The target was a DUF2384 domain-containing protein from Rhizobiaceae, or possibly one domain of it. Its site combined a helical stretch near the N-terminus with loops and helices near the C-terminus. No binding was measured: every structure and outcome here came from a predictive model.

Target sequence: MRTSANMPIRQRLEVASHGQIHSYNGTTVLELTKLGFSVEELHRFVAPRRTLARRIANGEPLTIGENDGALRVARVMKLAERVFGDIGRAQKWLRKPNRGMQGIVPIDLLEAESGAVLVEQALHQIDHGIYV

The starting design, an 88-residue minibinder: DDLPLNENDLRKLRLIKFLRQQLQVFKREFRDQIQLIRNKQRNGQTPTEMDYMVARGLRYLVNNTKRQIRRVQRRLRRERRERRRAQQ

Predicted starting complex, target first:
């Protein structure tokens, strides 16, 4: 691998932001469903099934870490929606094996911030190709 | 151990392999960034706040990738154990 000179400035700024602690209020389970995720599958990104069910049933707020997971998925999905032009196409892309990722299904990467960075990098590459 | 791999198992194994490759990429980028900072200091230049933030972000991504690999590995082992018990 070459030096950091091969990392685009946008990607370097994204890497830098992941080292900062950000407090985000307001991303809810509802926002993720509007982006095309089922409530059932949110255990992958937000909270374990029993915990999430309890929070929904009792009207409990999400913890900071659970909110971070929800915001991560929303951030990636909003980028994907912009790149592909609609939620349906974005959701389809996230769920198909991706040859550029050695057959990895992109949604599997969204369970952690480092995986989300990789998905964002792939989306930016697609956006660059669309630009031509 | 002797339980055949199903499609879900293979999906996780491929993910682990991919994440291990990306871990090496993040580690190299981190070391390159540290070298960039050291070179600036050696040449009488002051590294910028952005330079330090990128280094911190890369270290975070290295650690986060290691954690994700461990989580996927634990999930794979758990699911296979559950399947073995269901088959008796």
């Amino acid at each position: 691998m070459r030096t950091s000179a091969n990392m685009p400035i946008r990607q370097r700024l994204e890497v830098a932001s992941h080292g900062q602690i950000h407090s985000y209020n307001g991303t809810t389970v509802l926002e993720l469903t509007k982006l095309g995720f089922s409530v059932e599958e949110l255990h992958r990104f937000v909270a374990p099934r029993r915990t999430l069910a309890r929070r929904i049933a009792n009207g409990e707020p999400l913890t900071i870490g659970e909110n971070d997971g929800a915001l991560r998925v929303a951030r990636v999905m909003k980028l994907a929606e912009r790149v592909f032009g609609d939620i349906g196409r974005a959701q389809k892309w996230l769920r198909k094996p991706n040859r550029g990722m050695q057959g990895i299904v992109p949604i599997d990467l969204l369970e952690a911030e480092s995986g989300a960075v990789l998905v964002e990098q792939a989306l930016h590459q697609i956006d660059h190709g669309i630009y031509v | 151990d002797d339980l055949p791999l199903n499609e879900n198992d293979l999906r996780k194994l491929r993910l682990i392999k991919f994440l291990r490759q990306q871990l090496q990429v993040f580690k190299r980028e981190f070391r390159d960034q540290i070298q960039l900072i050291r070179n600036k200091q050696r040449n009488g230049q002051t590294p910028t706040e952005m330079d330090y933030m990128v280094a911190r972000g890369l270290r975070y991504l290295v650690n986060n990738t290691k954690r994700q690999i461990r989580r996927v590995q634990r999930r794979l082992r758990r699911e296979r154990r559950e399947r073995r018990r269901a088959q008796q």

The binder met this site with two helices. On the first, Leu15 and Phe18 lay against the target's Ile104 and Leu109, while Arg11 formed a salt bridge with the target's Asp108. The second ran past the target's Glu111 to Val117. Each round made one or two swaps in the template, the best design up to that point.

## Round 1: Leu19Phe and Glu29Leu

Carrying Leu19Phe and Glu29Leu, the binder was predicted to interact more weakly than the starting template. Both sat on the first helix, where Leu19 had grazed the target's Leu109 and Glu29 had rested on its Met7. The variant could not be placed reliably, leaving it unclear whether the added bulk or the lost charge mattered. Neither swap was kept.

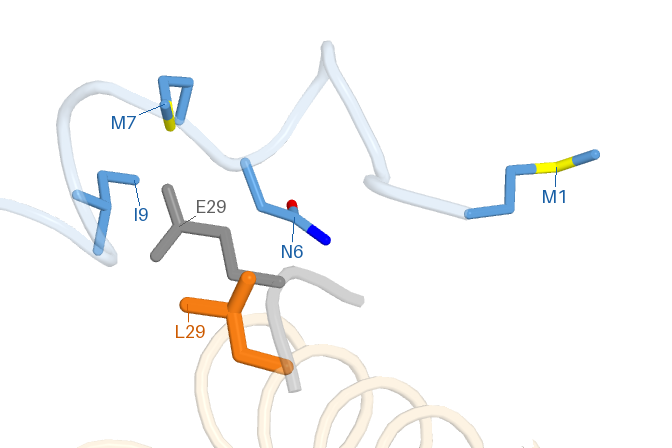
Glu29Leu near the target's Met1, Asn6, Met7 and Ile9, with the old side chain in gray, the new one in orange and target residues in blue. In every panel, a dashed line is a polar contact in that particular model; the description keeps to bonds found in a majority of the models.

## Round 2: Val25Leu and Arg75Lys

Taken together, Val25Leu and Arg75Lys appeared to strongly disfavor binding in the model. Val25, on the first helix, had made no lasting target contact, while Arg75, on the second, had formed a salt bridge with the target's Glu111. Lysine preserved the charge and leucine added only one carbon, so the chemistry offered no obvious explanation, and no dependable pose emerged. The template stayed.

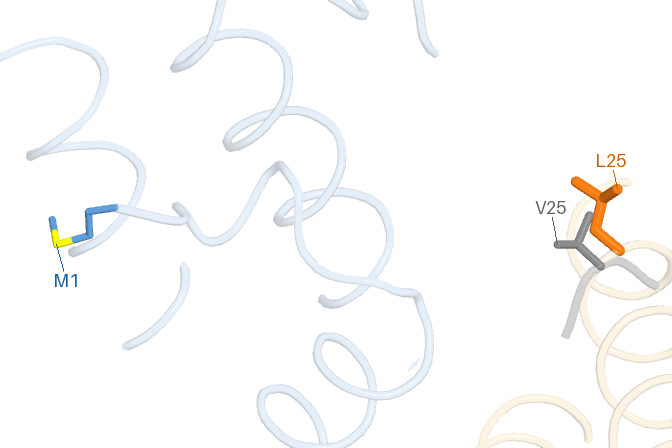
Val25Leu beside the target's Met1.

## Round 3: Phe18Leu and Asn64Tyr

With Phe18Leu and Asn64Tyr, predicted engagement with the target faded sharply. The binder's Phe18 had covered the target's Met101, Gln102, Ile104 and Leu109, and its Asn64 had hydrogen-bonded to the target's Ser114 and the backbone of Glu113 and Ser114. Shrinking the first could have left a gap, and enlarging the second could have crowded a close polar fit. The variant's placement was too uncertain to tell, and it was dropped.

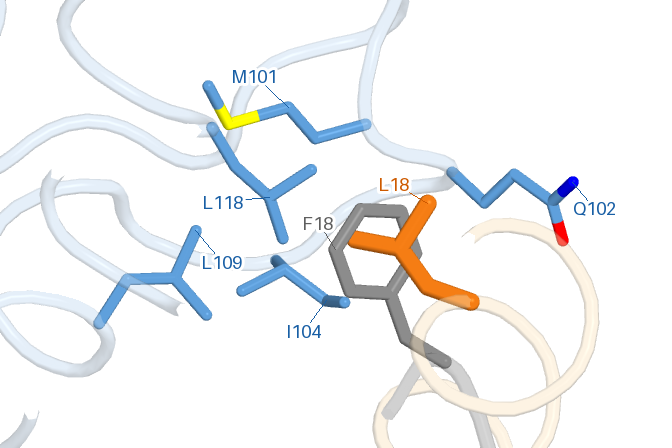
Phe18Leu among the target's Met101, Gln102, Ile104, Leu109 and Leu118.

## Round 4: Asn64Asp

So, Asn64Asp versus the template: the variant was predicted to bind much tighter. Like asparagine, aspartate at this second-helix position hydrogen-bonded to the target's Ser114 and the backbone of Glu113 and Ser114, so the contacts alone did not explain the gain. Those target residues lay at the start of a helix, where exposed backbone NH groups often welcome a negative charge. Aspartate plausibly supplied that charge without changing the fit. This variant became the template.

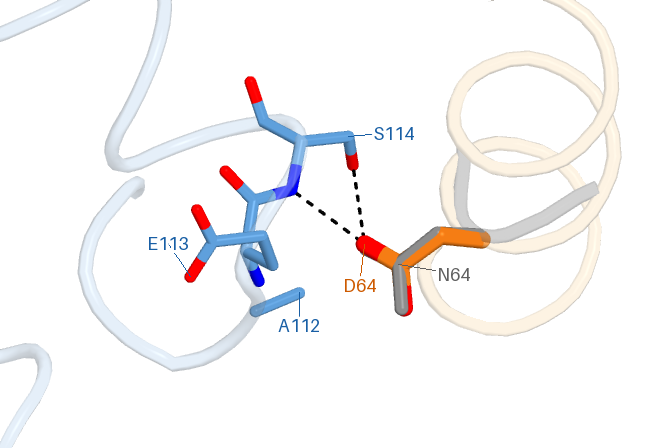
Asn64Asp next to the target's Ala112, Glu113 and Ser114.

## Round 5: Phe26Tyr and Arg71Phe

Honestly, the Phe26Tyr and Arg71Phe mutant looked like a big step backward in the prediction. The binder's Phe26 had leaned on the target's Leu118, whereas tyrosine only skimmed Ser114, Val117 and Leu118. On the second helix, Arg71 had hydrogen-bonded to the backbone of the target's Glu111. Phenylalanine could not donate that bond and found no lasting contact. Either loss might have mattered, and both swaps were discarded.

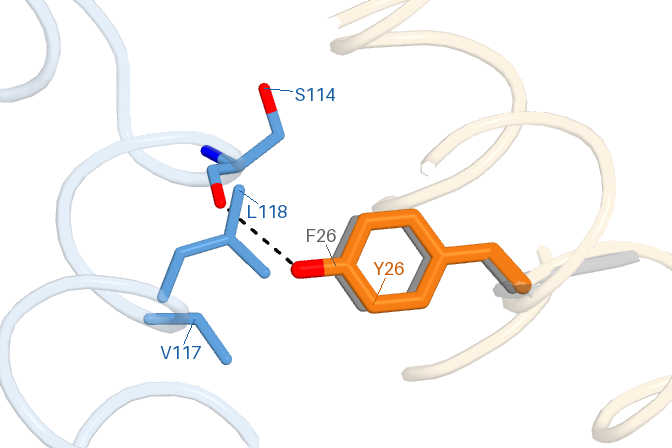
Phe26Tyr near the target's Ser114, Val117 and Leu118, with the old binder overlaid on the new pose.

## Round 6: Leu61Ala and Arg75Ser

In the variant with Leu61Ala and Arg75Ser, modelled recognition of the target was far poorer. Both swaps shortened second-helix side chains: Leu61 had sat against the target's Ser114, and Arg75 had paired with its Glu111. Alanine offered less packing surface and serine no charge, but with no trustworthy pose, their effects could not be separated. The template was unchanged.

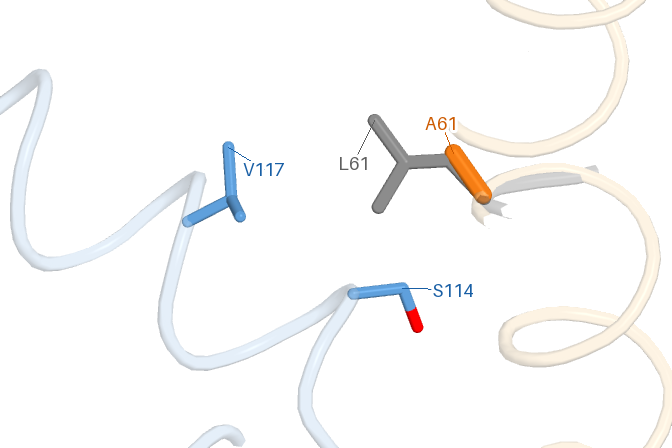
Leu61Ala near the target's Ser114 and Val117, with the variant overlaid on the earlier design's pose.

## Round 7: Gly57Phe and Thr65Ser

Carrying Gly57Phe and Thr65Ser on its second helix, the binder formed a stronger predicted interaction than the template. Gly57 had made no regular contact, but phenylalanine reached the target's Ile9, Arg12, Leu13 and Glu113, spanning both parts of the site. The binder's Thr65 had hydrogen-bonded to the target's Ser114, and serine did so through the backbone.

Nearby, the binder's Val54, Leu58 and Leu61 gained contacts with the target's Arg10, Ile9 and Glu113, respectively. Filling empty space with a ring was an appealing explanation, though neither swap was tested alone. Both were carried forward.

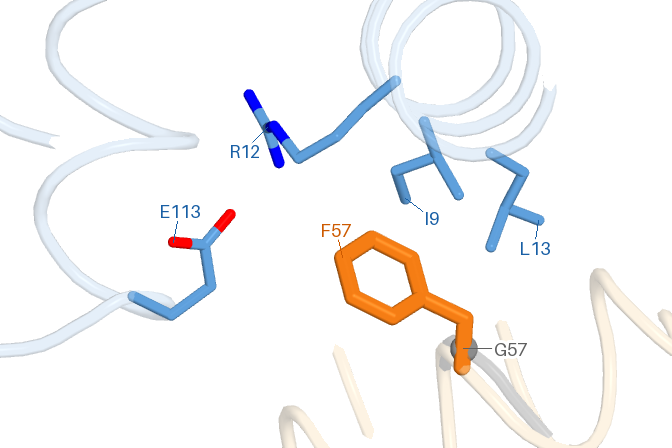
Gly57Phe among the target's Ile9, Arg12, Leu13 and Glu113, with the old binder overlaid on the new pose.

## Round 8: Leu61Phe and Arg71Gln

As a pair, Leu61Phe and Arg71Gln appeared to disfavor binding in the model. Phenylalanine touched the same target residues as leucine had: Glu113, Ser114 and Val117. Glutamine gave up Arg71's faint contact with the target's Glu111 and Ala112. Although the binder's Ser65 gained a hydrogen bond to the target's Ser114, its Phe57 lost the target's Ile9 and Arg12, perhaps nudged by the new ring one turn away. Neither swap was retained.

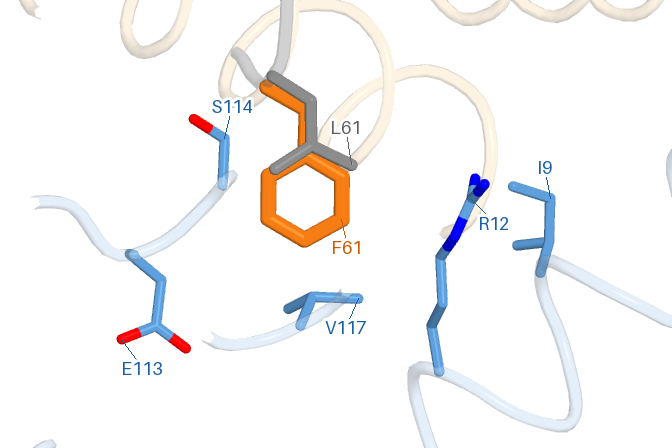
Leu61Phe with the target's Ile9, Arg12, Glu113, Ser114 and Val117.

## Round 9: Gln22Tyr and Gln68Phe

With Gln22Tyr and Gln68Phe, predicted engagement intensified. On the first helix, tyrosine lay against the target's Leu118, as glutamine had. On the second, Gln68 had rested on the target's Ala112, while phenylalanine also reached Leu109 and Glu111. Flat rings probably suited these nonpolar surfaces better than flexible amides, although the credit could not be divided. Both swaps entered the template.

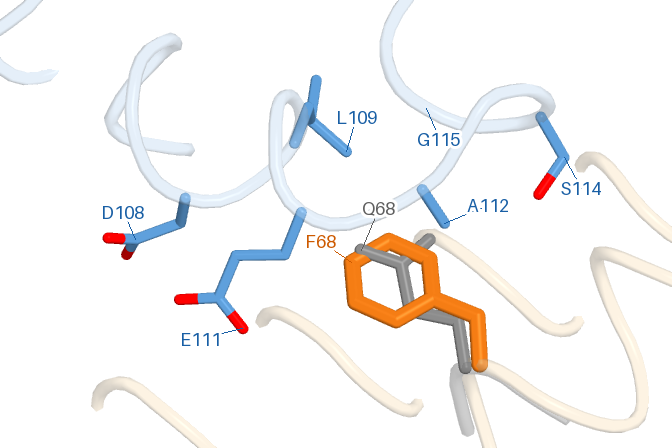
Gln68Phe beside the target's Asp108, Leu109, Glu111, Ala112, Ser114 and Gly115.

## Round 10: Leu58Ile

Set against the template, the Leu58Ile variant was expected to bind about the same. Both side chains reached from the second helix to the target's Ile9. They are equal in size and similarly greasy, and this contact seemed indifferent to where the chain branched. Leu58 stayed.

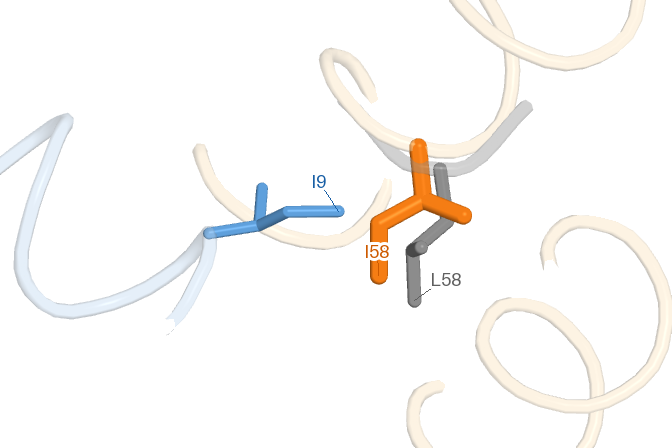
Leu58Ile against the target's Ile9.

## Round 11: Glu29Gln and Arg38Gln

The Glu29Gln and Arg38Gln mutant looked like a wash in the model. On the first helix, Glu29 had only brushed the target's Ala5, Asn6 and Ile9, and Arg38 had held no contact. Neither glutamine engaged the target, suggesting that these charges were peripheral. The binder's Phe57 also lost contact with the target's Ile9 and Val117, at no evident cost. The template stood.

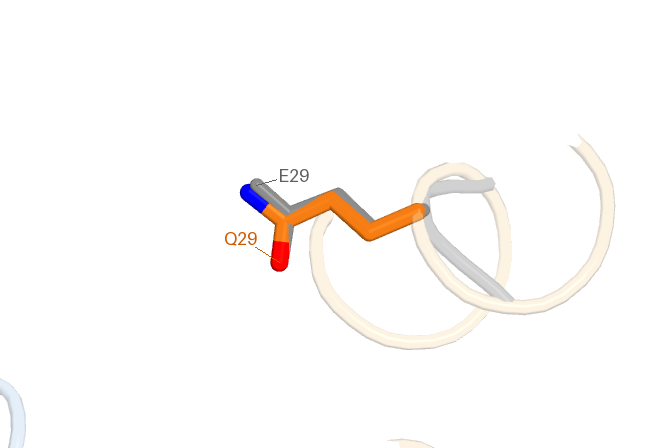
Glu29Gln, with the old binder overlaid on the new pose and no target residue near enough to draw.

## Round 12: Phe26Tyr

In the Phe26Tyr variant, predicted recognition was essentially intact. The binder's ring traded its contact with the target's Leu118 for packing on Ser114 and a hydrogen bond to that residue's backbone, apparently an even exchange. This pointed toward Arg71Phe, or the combination, as the trouble in round 5, though the template had changed since then. Phe26 was kept.

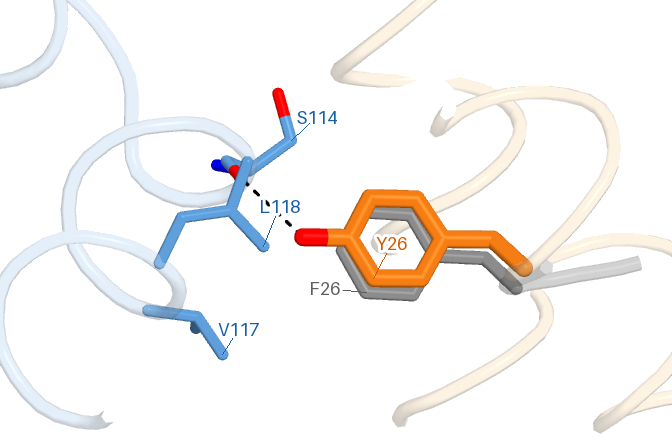
Phe26Tyr near the target's Ser114, Val117 and Leu118.

## Round 13: Leu61Tyr and Ser65Glu

With Leu61Tyr and Ser65Glu, the binder's computed interaction was weaker than the template's. Tyrosine kept leucine's contacts and added a hydrogen bond to the target's Arg12. Glutamate kept serine's backbone bond to the target's Ser114, adding packing and further hydrogen bonding there.

Elsewhere, the binder's Met53 gained the target's Leu13, but its Phe26 and Phe57 lost the target's Leu118 and Val117, respectively. The larger side chains may have disturbed nonpolar packing by more than the new bonds repaid. Both were dropped.

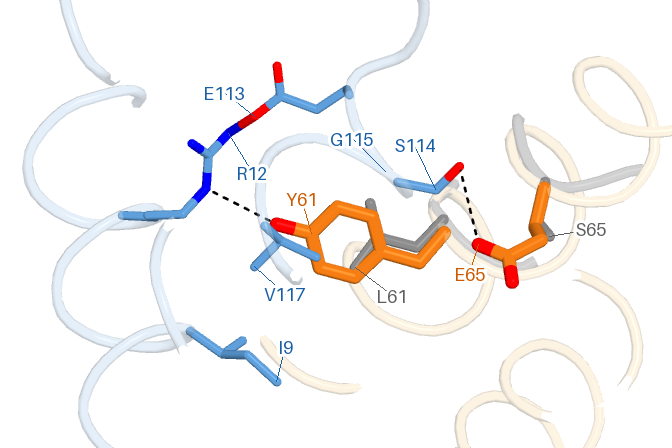
Leu61Tyr and Ser65Glu with the target's Ile9, Arg12, Glu113, Ser114, Gly115 and Val117.

## Round 14: Val54Ile

Taken on its own, Val54Ile appeared to be binding-neutral in the prediction. Valine and isoleucine both reached from the second helix to the target's Arg10 and Leu13. The extra carbon seemed to fit but found no new partner, and the template kept Val54.

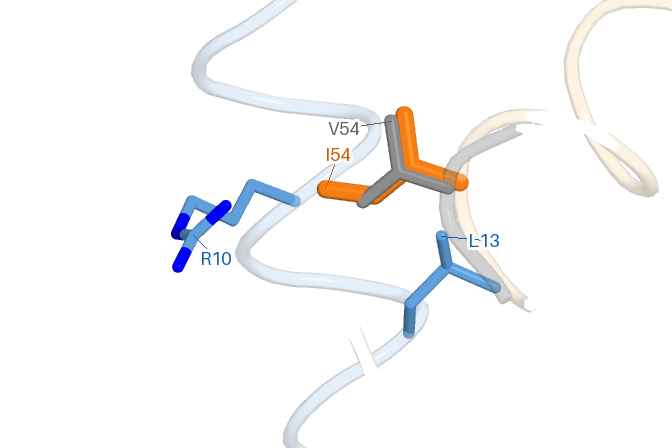
Val54Ile against the target's Arg10 and Leu13.

## Round 15: Asp32Asn and Arg75Ser

With Asp32Asn and Arg75Ser, modelled engagement likely remained steady. Position 32, on the first helix, had no lasting target contact either way. Serine removed the salt bridge between the binder's Arg75 and the target's Glu111, which therefore seemed dispensable, perhaps because water competes well for exposed charges. That cast suspicion on Val25Leu in round 2 and Leu61Ala in round 6, albeit on earlier templates. Neither new swap was adopted.

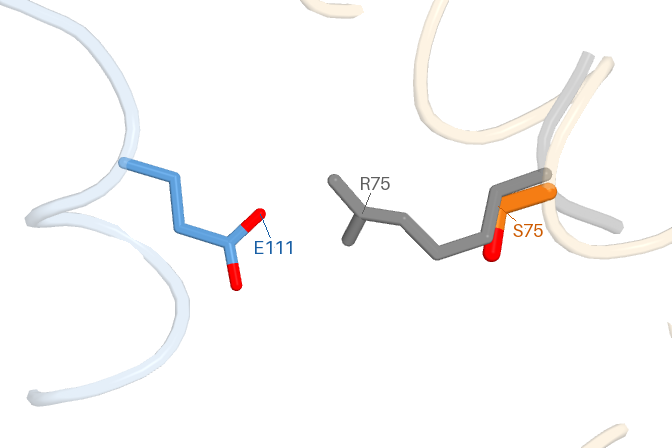
Arg75Ser near the target's Glu111.

## Round 16: Phe18Leu and Phe68Ser

Compared with the template, the Phe18Leu and Phe68Ser variant was predicted to bind far more weakly. Leucine held on to the target's Ile104 and Leu109 but lost Met101, Gln102 and Leu118. Serine merely grazed the target's Ala112 and Ser114, where Phe68 had covered Leu109, Glu111 and Ala112. The binder's Phe26 also left the target's Leu118, while its Met53 picked up Leu13. Removing both rings probably uncovered too much nonpolar surface, and the template was retained.

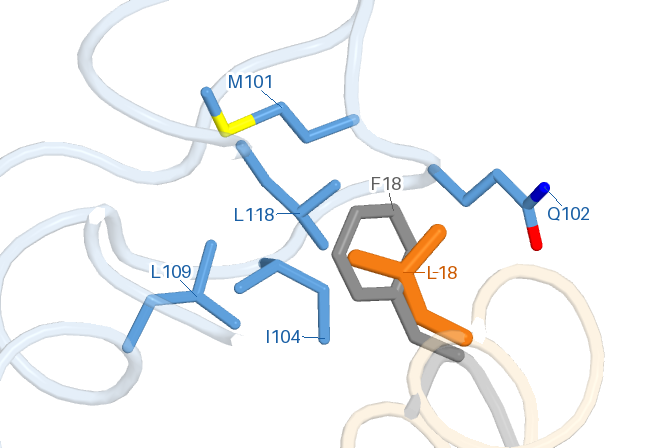
Phe18Leu with the target's Met101, Gln102, Ile104, Leu109 and Leu118.

## Round 17: Asp64Arg

The Asp64Arg mutant looked like a step backward in the model. Aspartate's hydrogen bonds to the target's Glu113 and Ser114 vanished, leaving arginine in glancing contact with Ser114. The binder's Phe57 and Leu58 also lost the target's Val117 and Ile9, respectively. A long, positive hydrogen-bond donor was presumably a poor match for a helix start that suited short acceptors. Asp64 stayed.

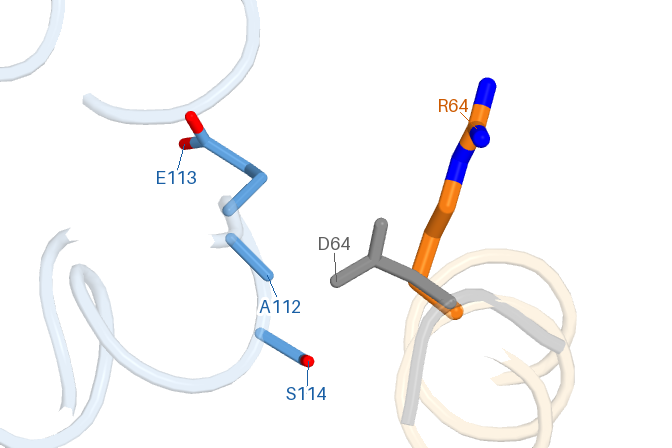
Asp64Arg next to the target's Ala112, Glu113 and Ser114.

## Round 18: Tyr22Trp and Met50Leu

In the variant with Tyr22Trp and Met50Leu, computed recognition was about the same. Tryptophan kept tyrosine's contact with the target's Leu118 and added Met1. On the second helix, Met50 had skimmed the target's Arg10 and Glu14, while leucine settled against Glu14. These additions, at a chain end and a charged surface, may have been too exposed to help. Neither was carried forward.

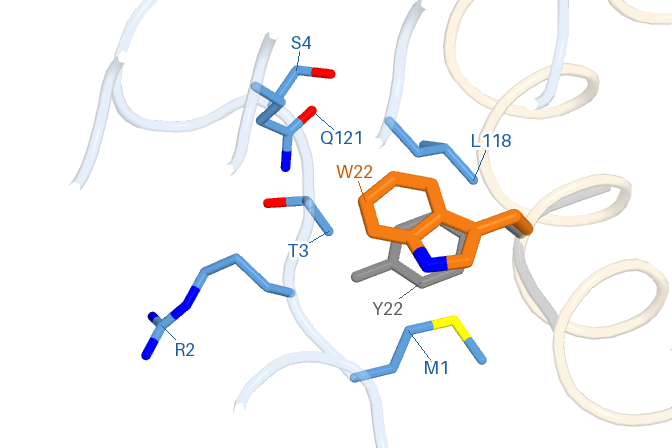
Tyr22Trp near the target's Met1, Arg2, Thr3, Ser4, Leu118 and Gln121.

## Round 19: Tyr60His

Carrying Tyr60His, the binder formed a predicted interaction that roughly matched the template's. Tyr60, on the second helix, had lain against the target's Glu113, which the smaller histidine hardly reached. That packing apparently contributed little, and the template kept its tyrosine.

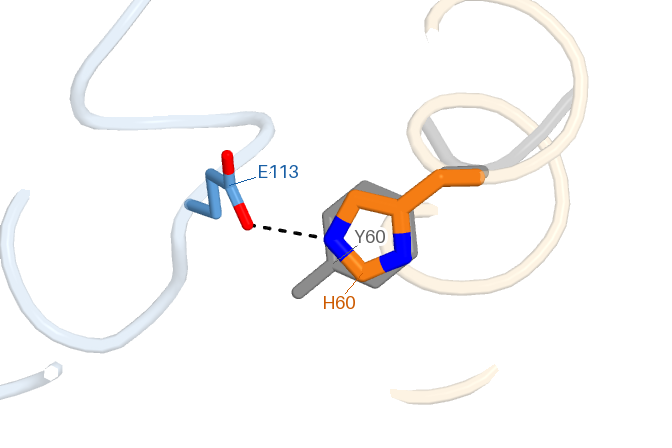
Tyr60His beside the target's Glu113.

## What this target wants

The best design came from round 9 and carried Gln22Tyr, Gly57Phe, Asn64Asp, Thr65Ser and Gln68Phe. It was predicted to bind far better than the start, with a confidently modelled interface.

Final sequence: DDLPLNENDLRKLRLIKFLRQYLQVFKREFRDQIQLIRNKQRNGQTPTEMDYMVARFLRYLVNDSKRFIRRVQRRLRRERRERRRAQQ

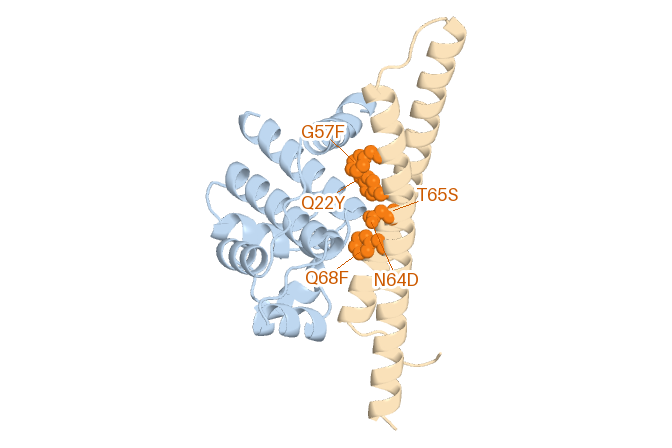
The final complex, with the target in pale blue, the binder in pale orange and side chains that differ from the start as orange spheres.

Most clearly, the predictions favored a short, negative hydrogen-bond acceptor at binder position 64, facing the target's Glu113 and Ser114. Aspartate there was the only swap to give a gain on its own.

They also favored aromatic cover around that anchor, though this evidence came from paired swaps. The binder's Phe18 lay on the target's Met101 to Leu109 patch, Phe57 on Ile9, Arg12, Leu13 and Val117, Phe68 on Leu109 to Ala112, and Tyr22 on Leu118. Between the second helix's rings, the preferred designs had a medium-sized leucine at 61 and a small serine at 65. Binder positions 26, 54, 58 and 60 tolerated similar side chains, and the salt bridge from Arg75 seemed optional. The binder's Arg11, Leu15 and Gln21 also held contacts but were never varied.

The predictions argued against a long, positive side chain at binder position 64. With the caveat that the swaps came in pairs, they also disfavored shrinking the rings at 18 and 68, putting alanine or an aromatic at 61, and replacing Arg71, which in the best design hydrogen-bonded to the backbone of the target's Glu111.